Biochemist: The target is a RelE/ParE family toxin of a type II toxin-antitoxin system from Pseudonocardiaceae: MRQPIWRYYEAPGGGQTAAREIAKELGGDVRLVAKLAGLQDRITSGETLPRDCTPLGDGLVEARLSVQRNEWRLFYAVREDGLVLLALCFAAKKSQTIPRMIKQARKRLAEWDRRV

The starting design is a 93-residue minibinder: RLEEAKRAIEALVSDPNADPDAKRKLKGKFDEADRAGKFDQDVLSILQTIFFRVAGSLIRAGASEAILKNFMIVHITLLEFMPEDAERRAREQ

The two are predicted to dock like this:
């Protein structure tokens, strides 16, 4: 059985990439890197914990992680019949509101879906 | 840095607590990409996914601070290669 793979949103023309944004947000914080890697592994393996993820409809999912007293959100979408996990947005809650993150994730997902 | 990422991968795959199948695949796929001199989106996606499996197994085993630094090097390196590939593809258009 094939495992899903992680893809990362890129704007047409390569101007905005979720991978660059995530790398900047991680900022060399070893514990944050480990927590995100662990979260993405649980998502890939189908071993998510009850508080890891909240489905938002149409395959869009809000994933949560915290390091010490700080909270982050990863927004991703399930696409290609479950074979692709598309990372759309990753940000600290203190830096960006949840509704704003959802709006960006939905915009990026709509753009991705139109590329056929 | 590519050399730094190679050393970090070696450290991770040497840890007996890492999932044996995942660490073999990680090193194999990374070495293959390195020999080809090309880290495109398909390769990077596969490498990231295998890396998460290795990281997950080590986290469940109680990863040390030294191992977490190697996670950082590999994870950040792979994430940074993705926009570089995107920019290269954009220039070729």
């Amino acid at each position: 059985m094939r495992q899903p793979i992680w893809r990362y949103y890129e704007a047409p023309g390569g101007g905005q990439t979720a991978a660059r944004e995530i790398a900047k947000e991680l900022g060399g914080d070893v514990r944050l890197v480990a927590k995100l890697a662990g979260l993405q592994d649980r998502i890939t393996s189908g071993e998510t914990l009850p508080r890891d993820c909240t489905p938002l409809g149409d395959g869009l999912v809000e994933a949560r992680l915290s390091v010490q007293r700080n909270e982050w959100r990863l927004f991703y979408a399930v696409r290609e019949d479950g074979l692709v996990l598309l990372a759309l947005c990753f940000a600290a809650k203190k830096s960006q509101t949840i509704p704003r993150m959802i709006k960006q994730a939905r915009k990026r997902l709509a753009e991705w879906d139109r590329r056929v | 840095r590519l050399e730094e990422a190679k050393r970090a991968i070696e450290a991770l795959v040497s840890d007996p607590n890492a999932d044996p199948d995942a660490k073999r695949k990680l090193k194999g796929k990374f070495d293959e990409a390195d020999r080809a001199g090309k880290f495109d989106q398909d390769v990077l996606s596969i490498l990231q996914t295998i890396f998460f499996r290795v990281a997950g197994s080590l986290i469940r085993a109680g990863a040390s601070e030294a191992i977490l630094k190697n996670f950082m090097i590999v994870h950040i390196t792979l994430l940074e290669f993705m926009p570089e590939d995107a920019e290269r593809r954009a220039r070729e258009q």

Where do they meet?

Structural biologist: Binder helices 3 and 4 lie against the target's strand from Ile5 to Tyr8 and its helical surface between Ala19 and Ser45. All structures and outcomes here are computed predictions, plausible but untested. Each trial swaps binder residues and is compared with the baseline, the best design so far.

Biochemist: What does proline in place of Phe51 do?

Structural biologist: It is predicted to destabilize the complex greatly, and no reliable binding position emerges. Phe51 only grazes target Ala37, so the likelier cause is proline disrupting helix 3.

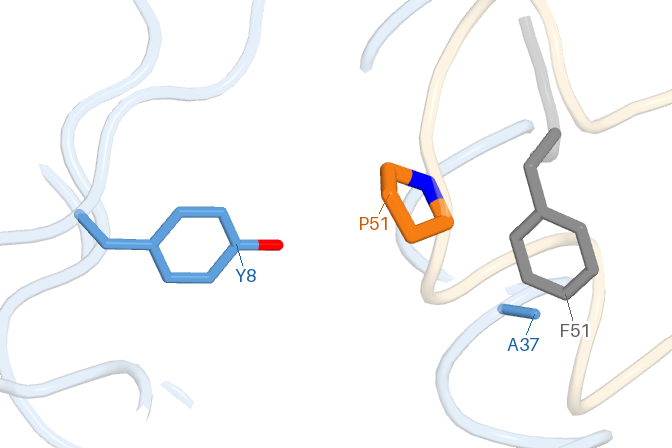
Proline in place of Phe51, overlaid on the earlier pose near target Tyr8 and Ala37, with the old side chain gray, the new orange and target residues blue. The close-ups each come from a single predicted structure, whose polar contacts are dashed; only those that persist from model to model count as bonds in the text.

Biochemist: And isoleucine in place of Pro83?

Structural biologist: The modelled interface improves greatly, making this the baseline. Proline rests against target Thr17 and Arg20, isoleucine against Ala19 and Arg20. Restoring a backbone hydrogen-bond donor probably suits helix 4, and the nonpolar side chain suits Ala19.

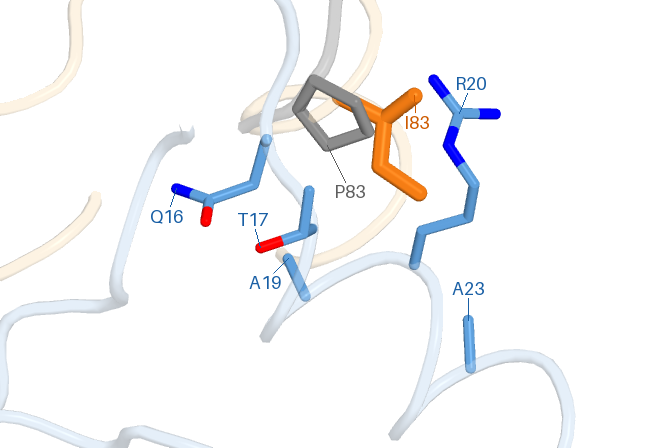
Isoleucine in place of Pro83, near target Thr17, Ala19 and Arg20.

Biochemist: What about glutamine in place of Thr49, methionine in place of Leu68 and tyrosine in place of Arg89?

Structural biologist: That trial is far inferior by the score. Gln49 hydrogen-bonds to the target backbone at Pro4 instead of Trp6, and Tyr89 forfeits the salt bridge to target Glu10. Those changes may outweigh Met68 reaching target Ala34.

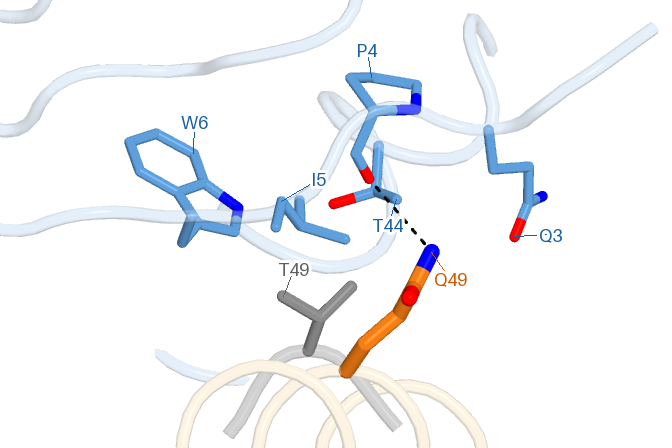
Glutamine in place of Thr49, near target Pro4, Trp6 and Thr44.

Biochemist: Leucine in place of Met72, with tyrosine in place of His75?

Structural biologist: The pair is predicted to stabilize the complex and becomes the baseline. Leu72 keeps methionine's contacts with target Gly28, Val30 and Val33. Tyr75 retains target Leu26, Val33 and Leu36, adds Ile22 and Ala37, and hydrogen-bonds to Gln40. A larger ring with a polar tip plausibly suits this hydrophobic patch, though neither swap is isolated.

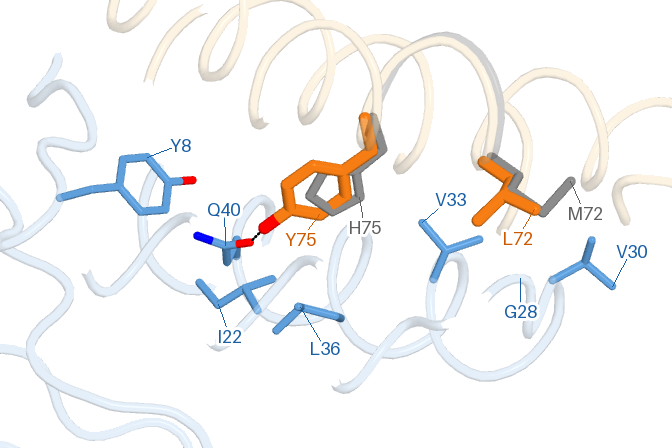
Tyrosine in place of His75 and leucine in place of Met72, near target Ile22, Val33 and Gln40.

Biochemist: How does aspartate in place of Asn17 fare?

Structural biologist: The score is essentially unchanged, so the baseline stays. Neither side chain in this binder loop makes lasting contact with the target.

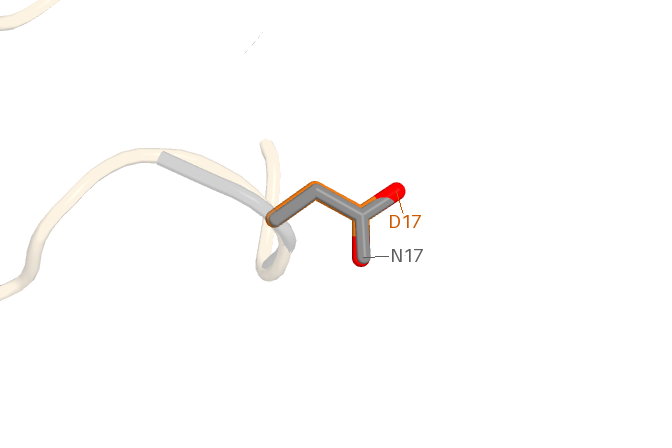
Aspartate in place of Asn17, with no target residue close enough to draw.

Biochemist: Take isoleucine in place of Leu68, methionine in place of Ile83 and tyrosine in place of Ala90.

Structural biologist: The modelled interface holds level, and none is kept. Ile68 adds target Ala34, Met83 preserves isoleucine's contacts, and Tyr90 settles against target Gly13. Binder Glu65 loses its salt bridge to target Arg31, perhaps offsetting the gains.

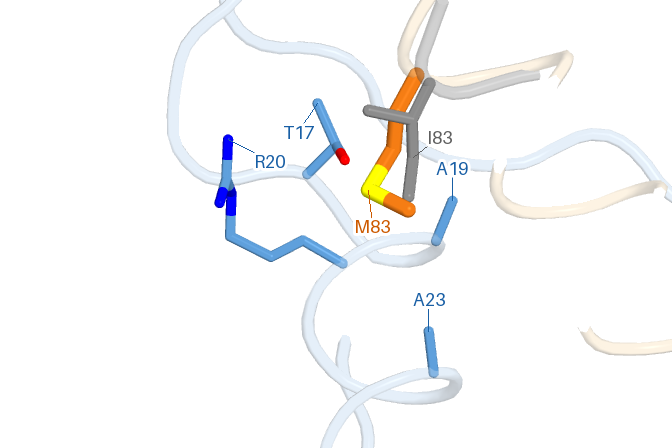
Methionine in place of Ile83, near target Ala19 and Arg20.

Biochemist: What follows from phenylalanine in place of Ala55 and tyrosine in place of Leu72?

Structural biologist: The modelled interface deteriorates sharply. Tyr72 meets the same residues as leucine, while Phe55 covers target Ala34, Ala37 and Gly38, where alanine only brushes Ala37. Binder Thr49 loses its hold on target Ile5 and Trp6, so the bulk may shift helix 3.

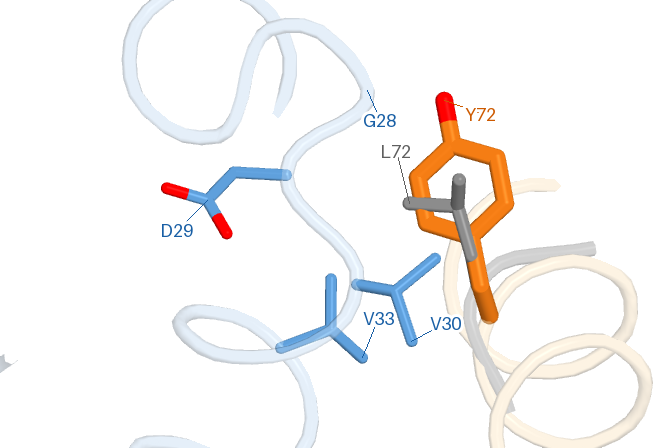
Tyrosine in place of Leu72, near target Gly28, Val30 and Val33.

Biochemist: And isoleucine in place of Gly56, with lysine in place of Glu65?

Structural biologist: Together they are predicted to destabilize the complex severely. Lys65 replaces a salt bridge to target Arg31 with likely repulsion. Ile56 brings nonpolar bulk against target Gly38 and charged Asp41, which glycine scarcely reaches. Either could be responsible.

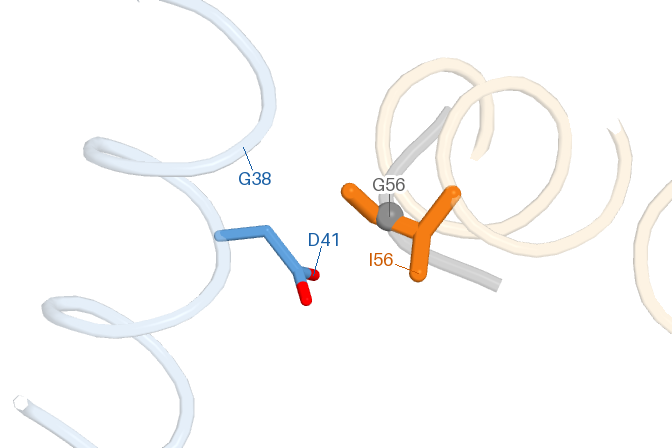
Isoleucine in place of Gly56, near target Gly38 and Asp41.

Biochemist: Consider alanine in place of Phe52, arginine in place of Ile59 and phenylalanine in place of Ala86.

Structural biologist: This is far inferior by the score, with no dependable docked arrangement. It removes a ring spanning target Trp6, Ala37, Gln40 and Asp41, puts charge where isoleucine meets target Ala34, and adds bulk beside target Glu10. The blame cannot be divided.

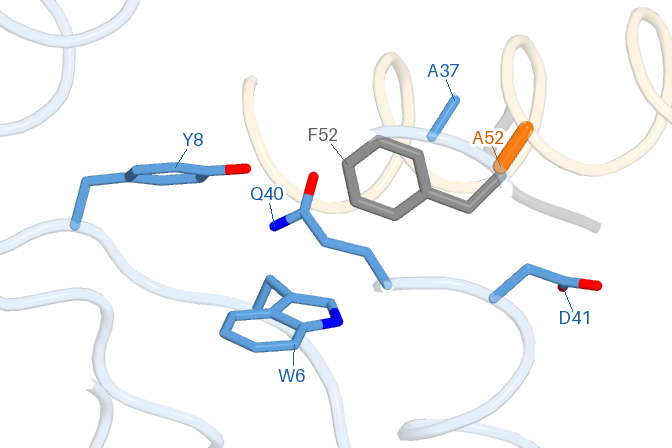
Alanine in place of Phe52, near target Trp6, Ala37, Gln40 and Asp41.

Biochemist: What of tyrosine in place of Ile59 and phenylalanine in place of Met82?

Structural biologist: The modelled interface deteriorates drastically, and the binder's placement becomes uncertain. The original residues touch target Ala34 and Tyr8, respectively, and either spot may lack room for a rigid ring.

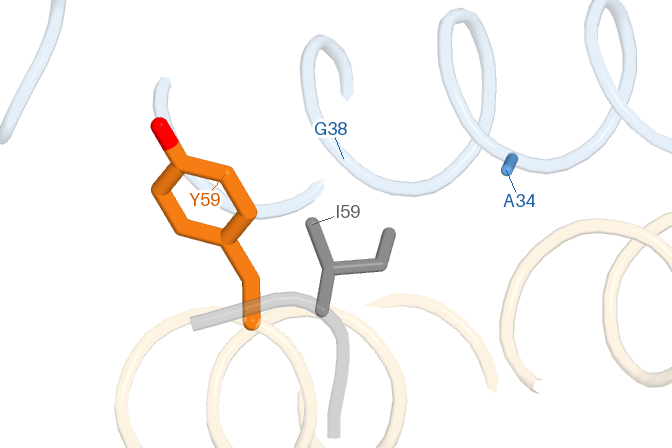
Tyrosine in place of Ile59, overlaid on the earlier pose near target Ala34 and Gly38.

Biochemist: Tyrosine in place of Phe51, histidine in place of Tyr75 and arginine in place of Ile83?

Structural biologist: The score hardly moves, so the baseline stands. Tyr51 still touches target Ala37, His75 gives up target Ile22 and Gln40, and Arg83 keeps only target Arg20. Binder Ser45 gains a hydrogen bond to target Arg7, perhaps compensating. Apparently neither Tyr75 nor Ile83 is indispensable.

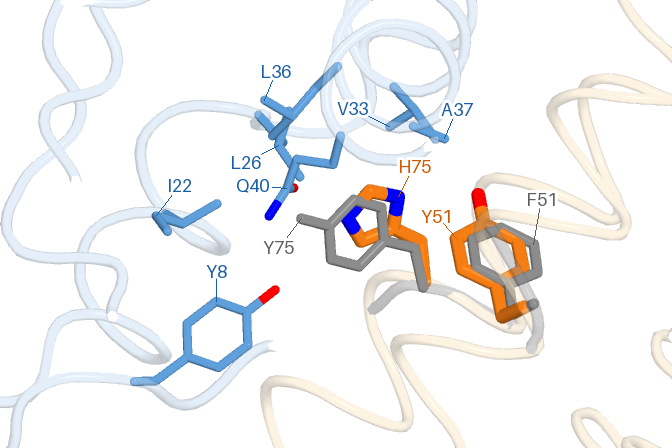
Histidine in place of Tyr75 and tyrosine in place of Phe51, near target Ile22, Ala37 and Gln40.

Biochemist: How about asparagine in place of Phe52 and histidine in place of Leu72?

Structural biologist: Predicted stability is about the same, and neither is adopted. Asn52 loses target Trp6 but retains Ala37, Gln40 and Asp41. His72 keeps leucine's contacts and hydrogen-bonds to the backbone of target Gly27. In this pairing, position 52 manages without a ring.

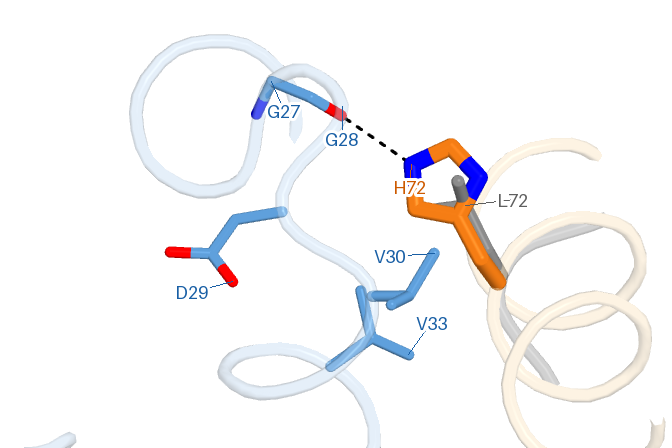
Histidine in place of Leu72, near target Gly27, Gly28, Val30 and Val33.

Biochemist: Now arginine in place of Ser45, lysine in place of Met82 and aspartate in place of Glu87.

Structural biologist: A large destabilization is predicted. Arg45 loses serine's hydrogen bond to the backbone of target Trp6 and sits beside the like charge of target Arg7. That makes it the main suspect, since Lys82 still touches target Tyr8 and Asp87 keeps the salt bridge to target Arg20.

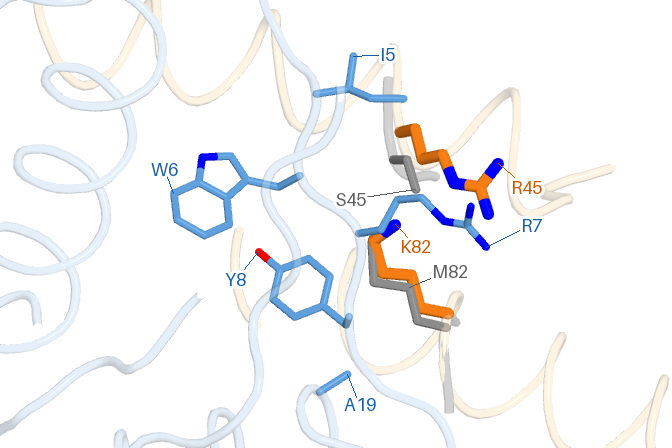
Arginine in place of Ser45 and lysine in place of Met82, near target Trp6, Arg7 and Tyr8.

Biochemist: And histidine in place of Gln48, arginine in place of Ala55 and methionine in place of Glu65?

Structural biologist: The result is far inferior by the score. His48 gains a hydrogen bond to target Tyr8, but Met65 abandons target Arg31. Arg55 pairs with target Asp41 while binder Arg53 loses its links to target Asp41 and Ser45, suggesting that the arginines compete.

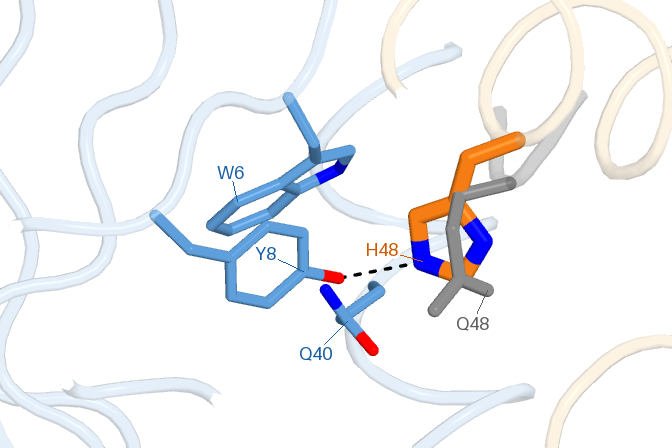
Histidine in place of Gln48, near target Trp6, Tyr8 and Gln40.

Biochemist: What about methionine in place of Gln48, proline in place of Ala66 and isoleucine in place of Phe71?

Structural biologist: This trial is superior by the score and becomes the baseline. Met48 lies against target Tyr8, which glutamine only skims, and Ile71 contacts target Val33 instead of Ala34. Binder Tyr75 also gains a hydrogen bond to target Tyr8. Better nonpolar fit is a plausible reason, but no swap is isolated. Pro66 makes no persistent target contact, so its role is unexplained.

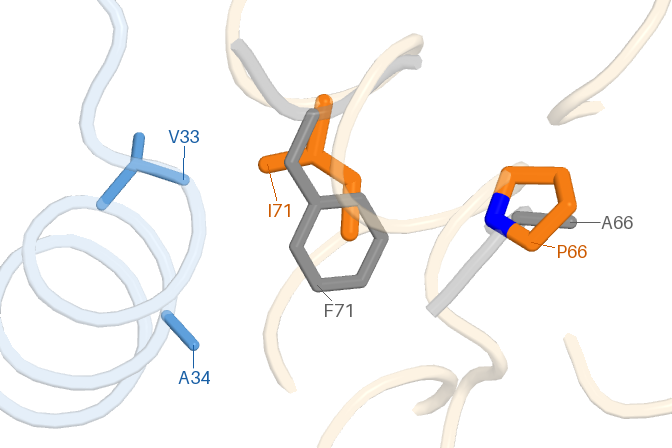
Isoleucine in place of Phe71 and proline in place of Ala66, near target Val33 and Ala34.

Biochemist: Asparagine in place of Gly56, with methionine in place of Leu72?

Structural biologist: The modelled interface neither improves nor deteriorates appreciably, so both are dropped. Asn56 hydrogen-bonds to target Asp41, but binder Arg60 loses its salt bridge there, possibly an even trade. Met72 exchanges target Leu26 for Val30.

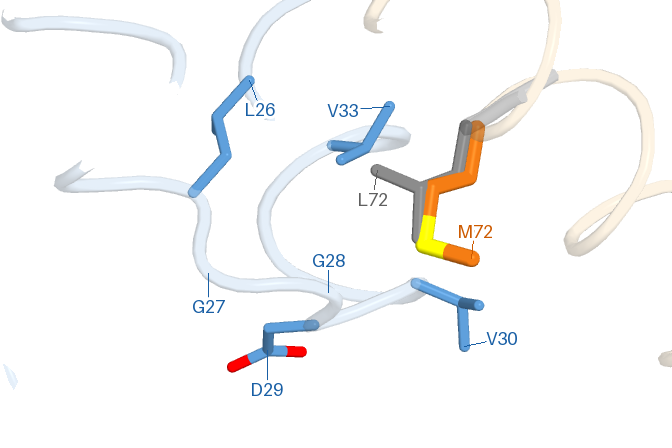
Methionine in place of Leu72, near target Leu26, Val30 and Val33.

Biochemist: How do asparagine in place of Asp42 and threonine in place of Ile46 compare?

Structural biologist: They are level with the baseline by the score and are not kept. The originals only graze target Arg7 and Ile5, respectively, so losing those contacts seemingly costs little.

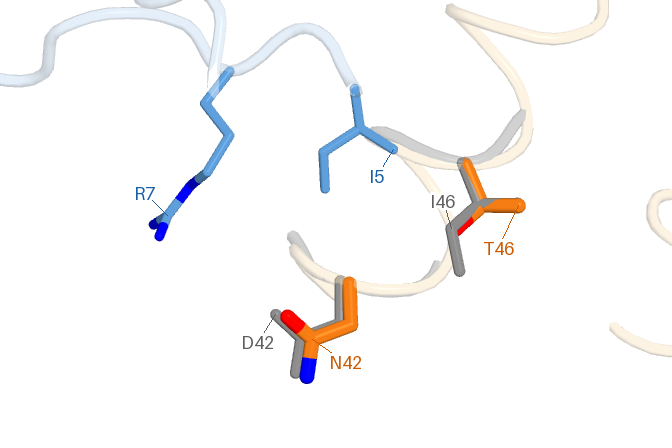
Asparagine in place of Asp42 and threonine in place of Ile46, near target Ile5 and Arg7.

Biochemist: And tryptophan in place of Asp42?

Structural biologist: Predicted stability is much the same, and the baseline remains. The ring reaches target Ile5, while binder Ala90 slips from target Gly13. Extra contact at this edge brings no evident benefit.

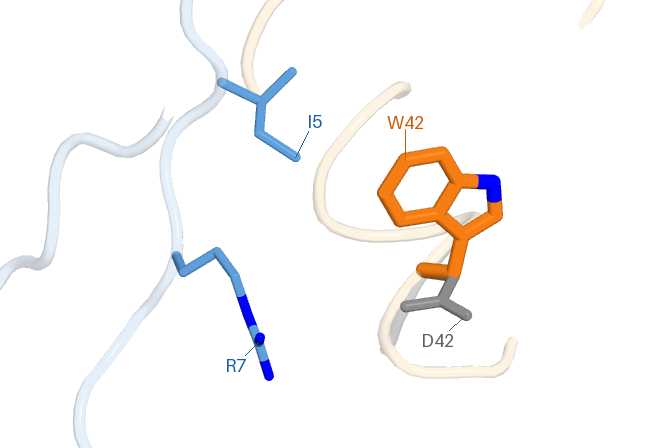
Tryptophan in place of Asp42, near target Ile5 and Arg7.

Biochemist: Which design is best overall?

Structural biologist: The one carrying Met48, Pro66, Ile71, Leu72, Tyr75 and Ile83, far superior to the start by the score and with a confidently modelled interface: RLEEAKRAIEALVSDPNADPDAKRKLKGKFDEADRAGKFDQDVLSILMTIFFRVAGSLIRAGASEPILKNILIVYITLLEFMIEDAERRAREQ

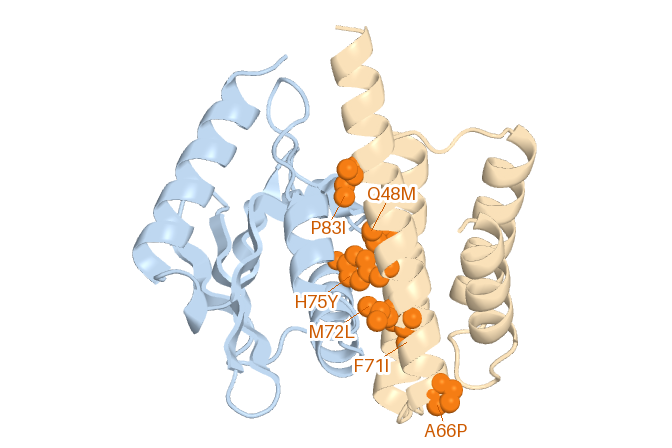
The final complex, with the target pale blue, the binder pale orange and side chains that differ from the start as orange spheres.

Biochemist: So what does this target want from a binder?

Structural biologist: The predictions favor a largely nonpolar face on helix 4. Binder Leu68, Ile71, Leu72, Tyr75, Ile76 and Leu79 cover the target's hydrophobic surface from Ala19 to Leu36, while Met48 and Met82 meet target Tyr8. The clearest single gain is isoleucine in place of Pro83, where methionine and arginine also appear tolerable.

On helix 3, they favor small hydroxyl side chains at 45 and 49 for the backbone of target Trp6, phenylalanine or possibly asparagine at 52, and isoleucine at 59. Charges should be complementary: binder Arg53 and Arg60 for target Asp41, Glu87 for target Arg20, and Arg89 for target Glu10.

They disfavor proline at 51. Less certainly, because these swaps come in groups, they argue against large residues at 55, arginine or tyrosine at 59, and positive charges facing target Arg7 or Arg31.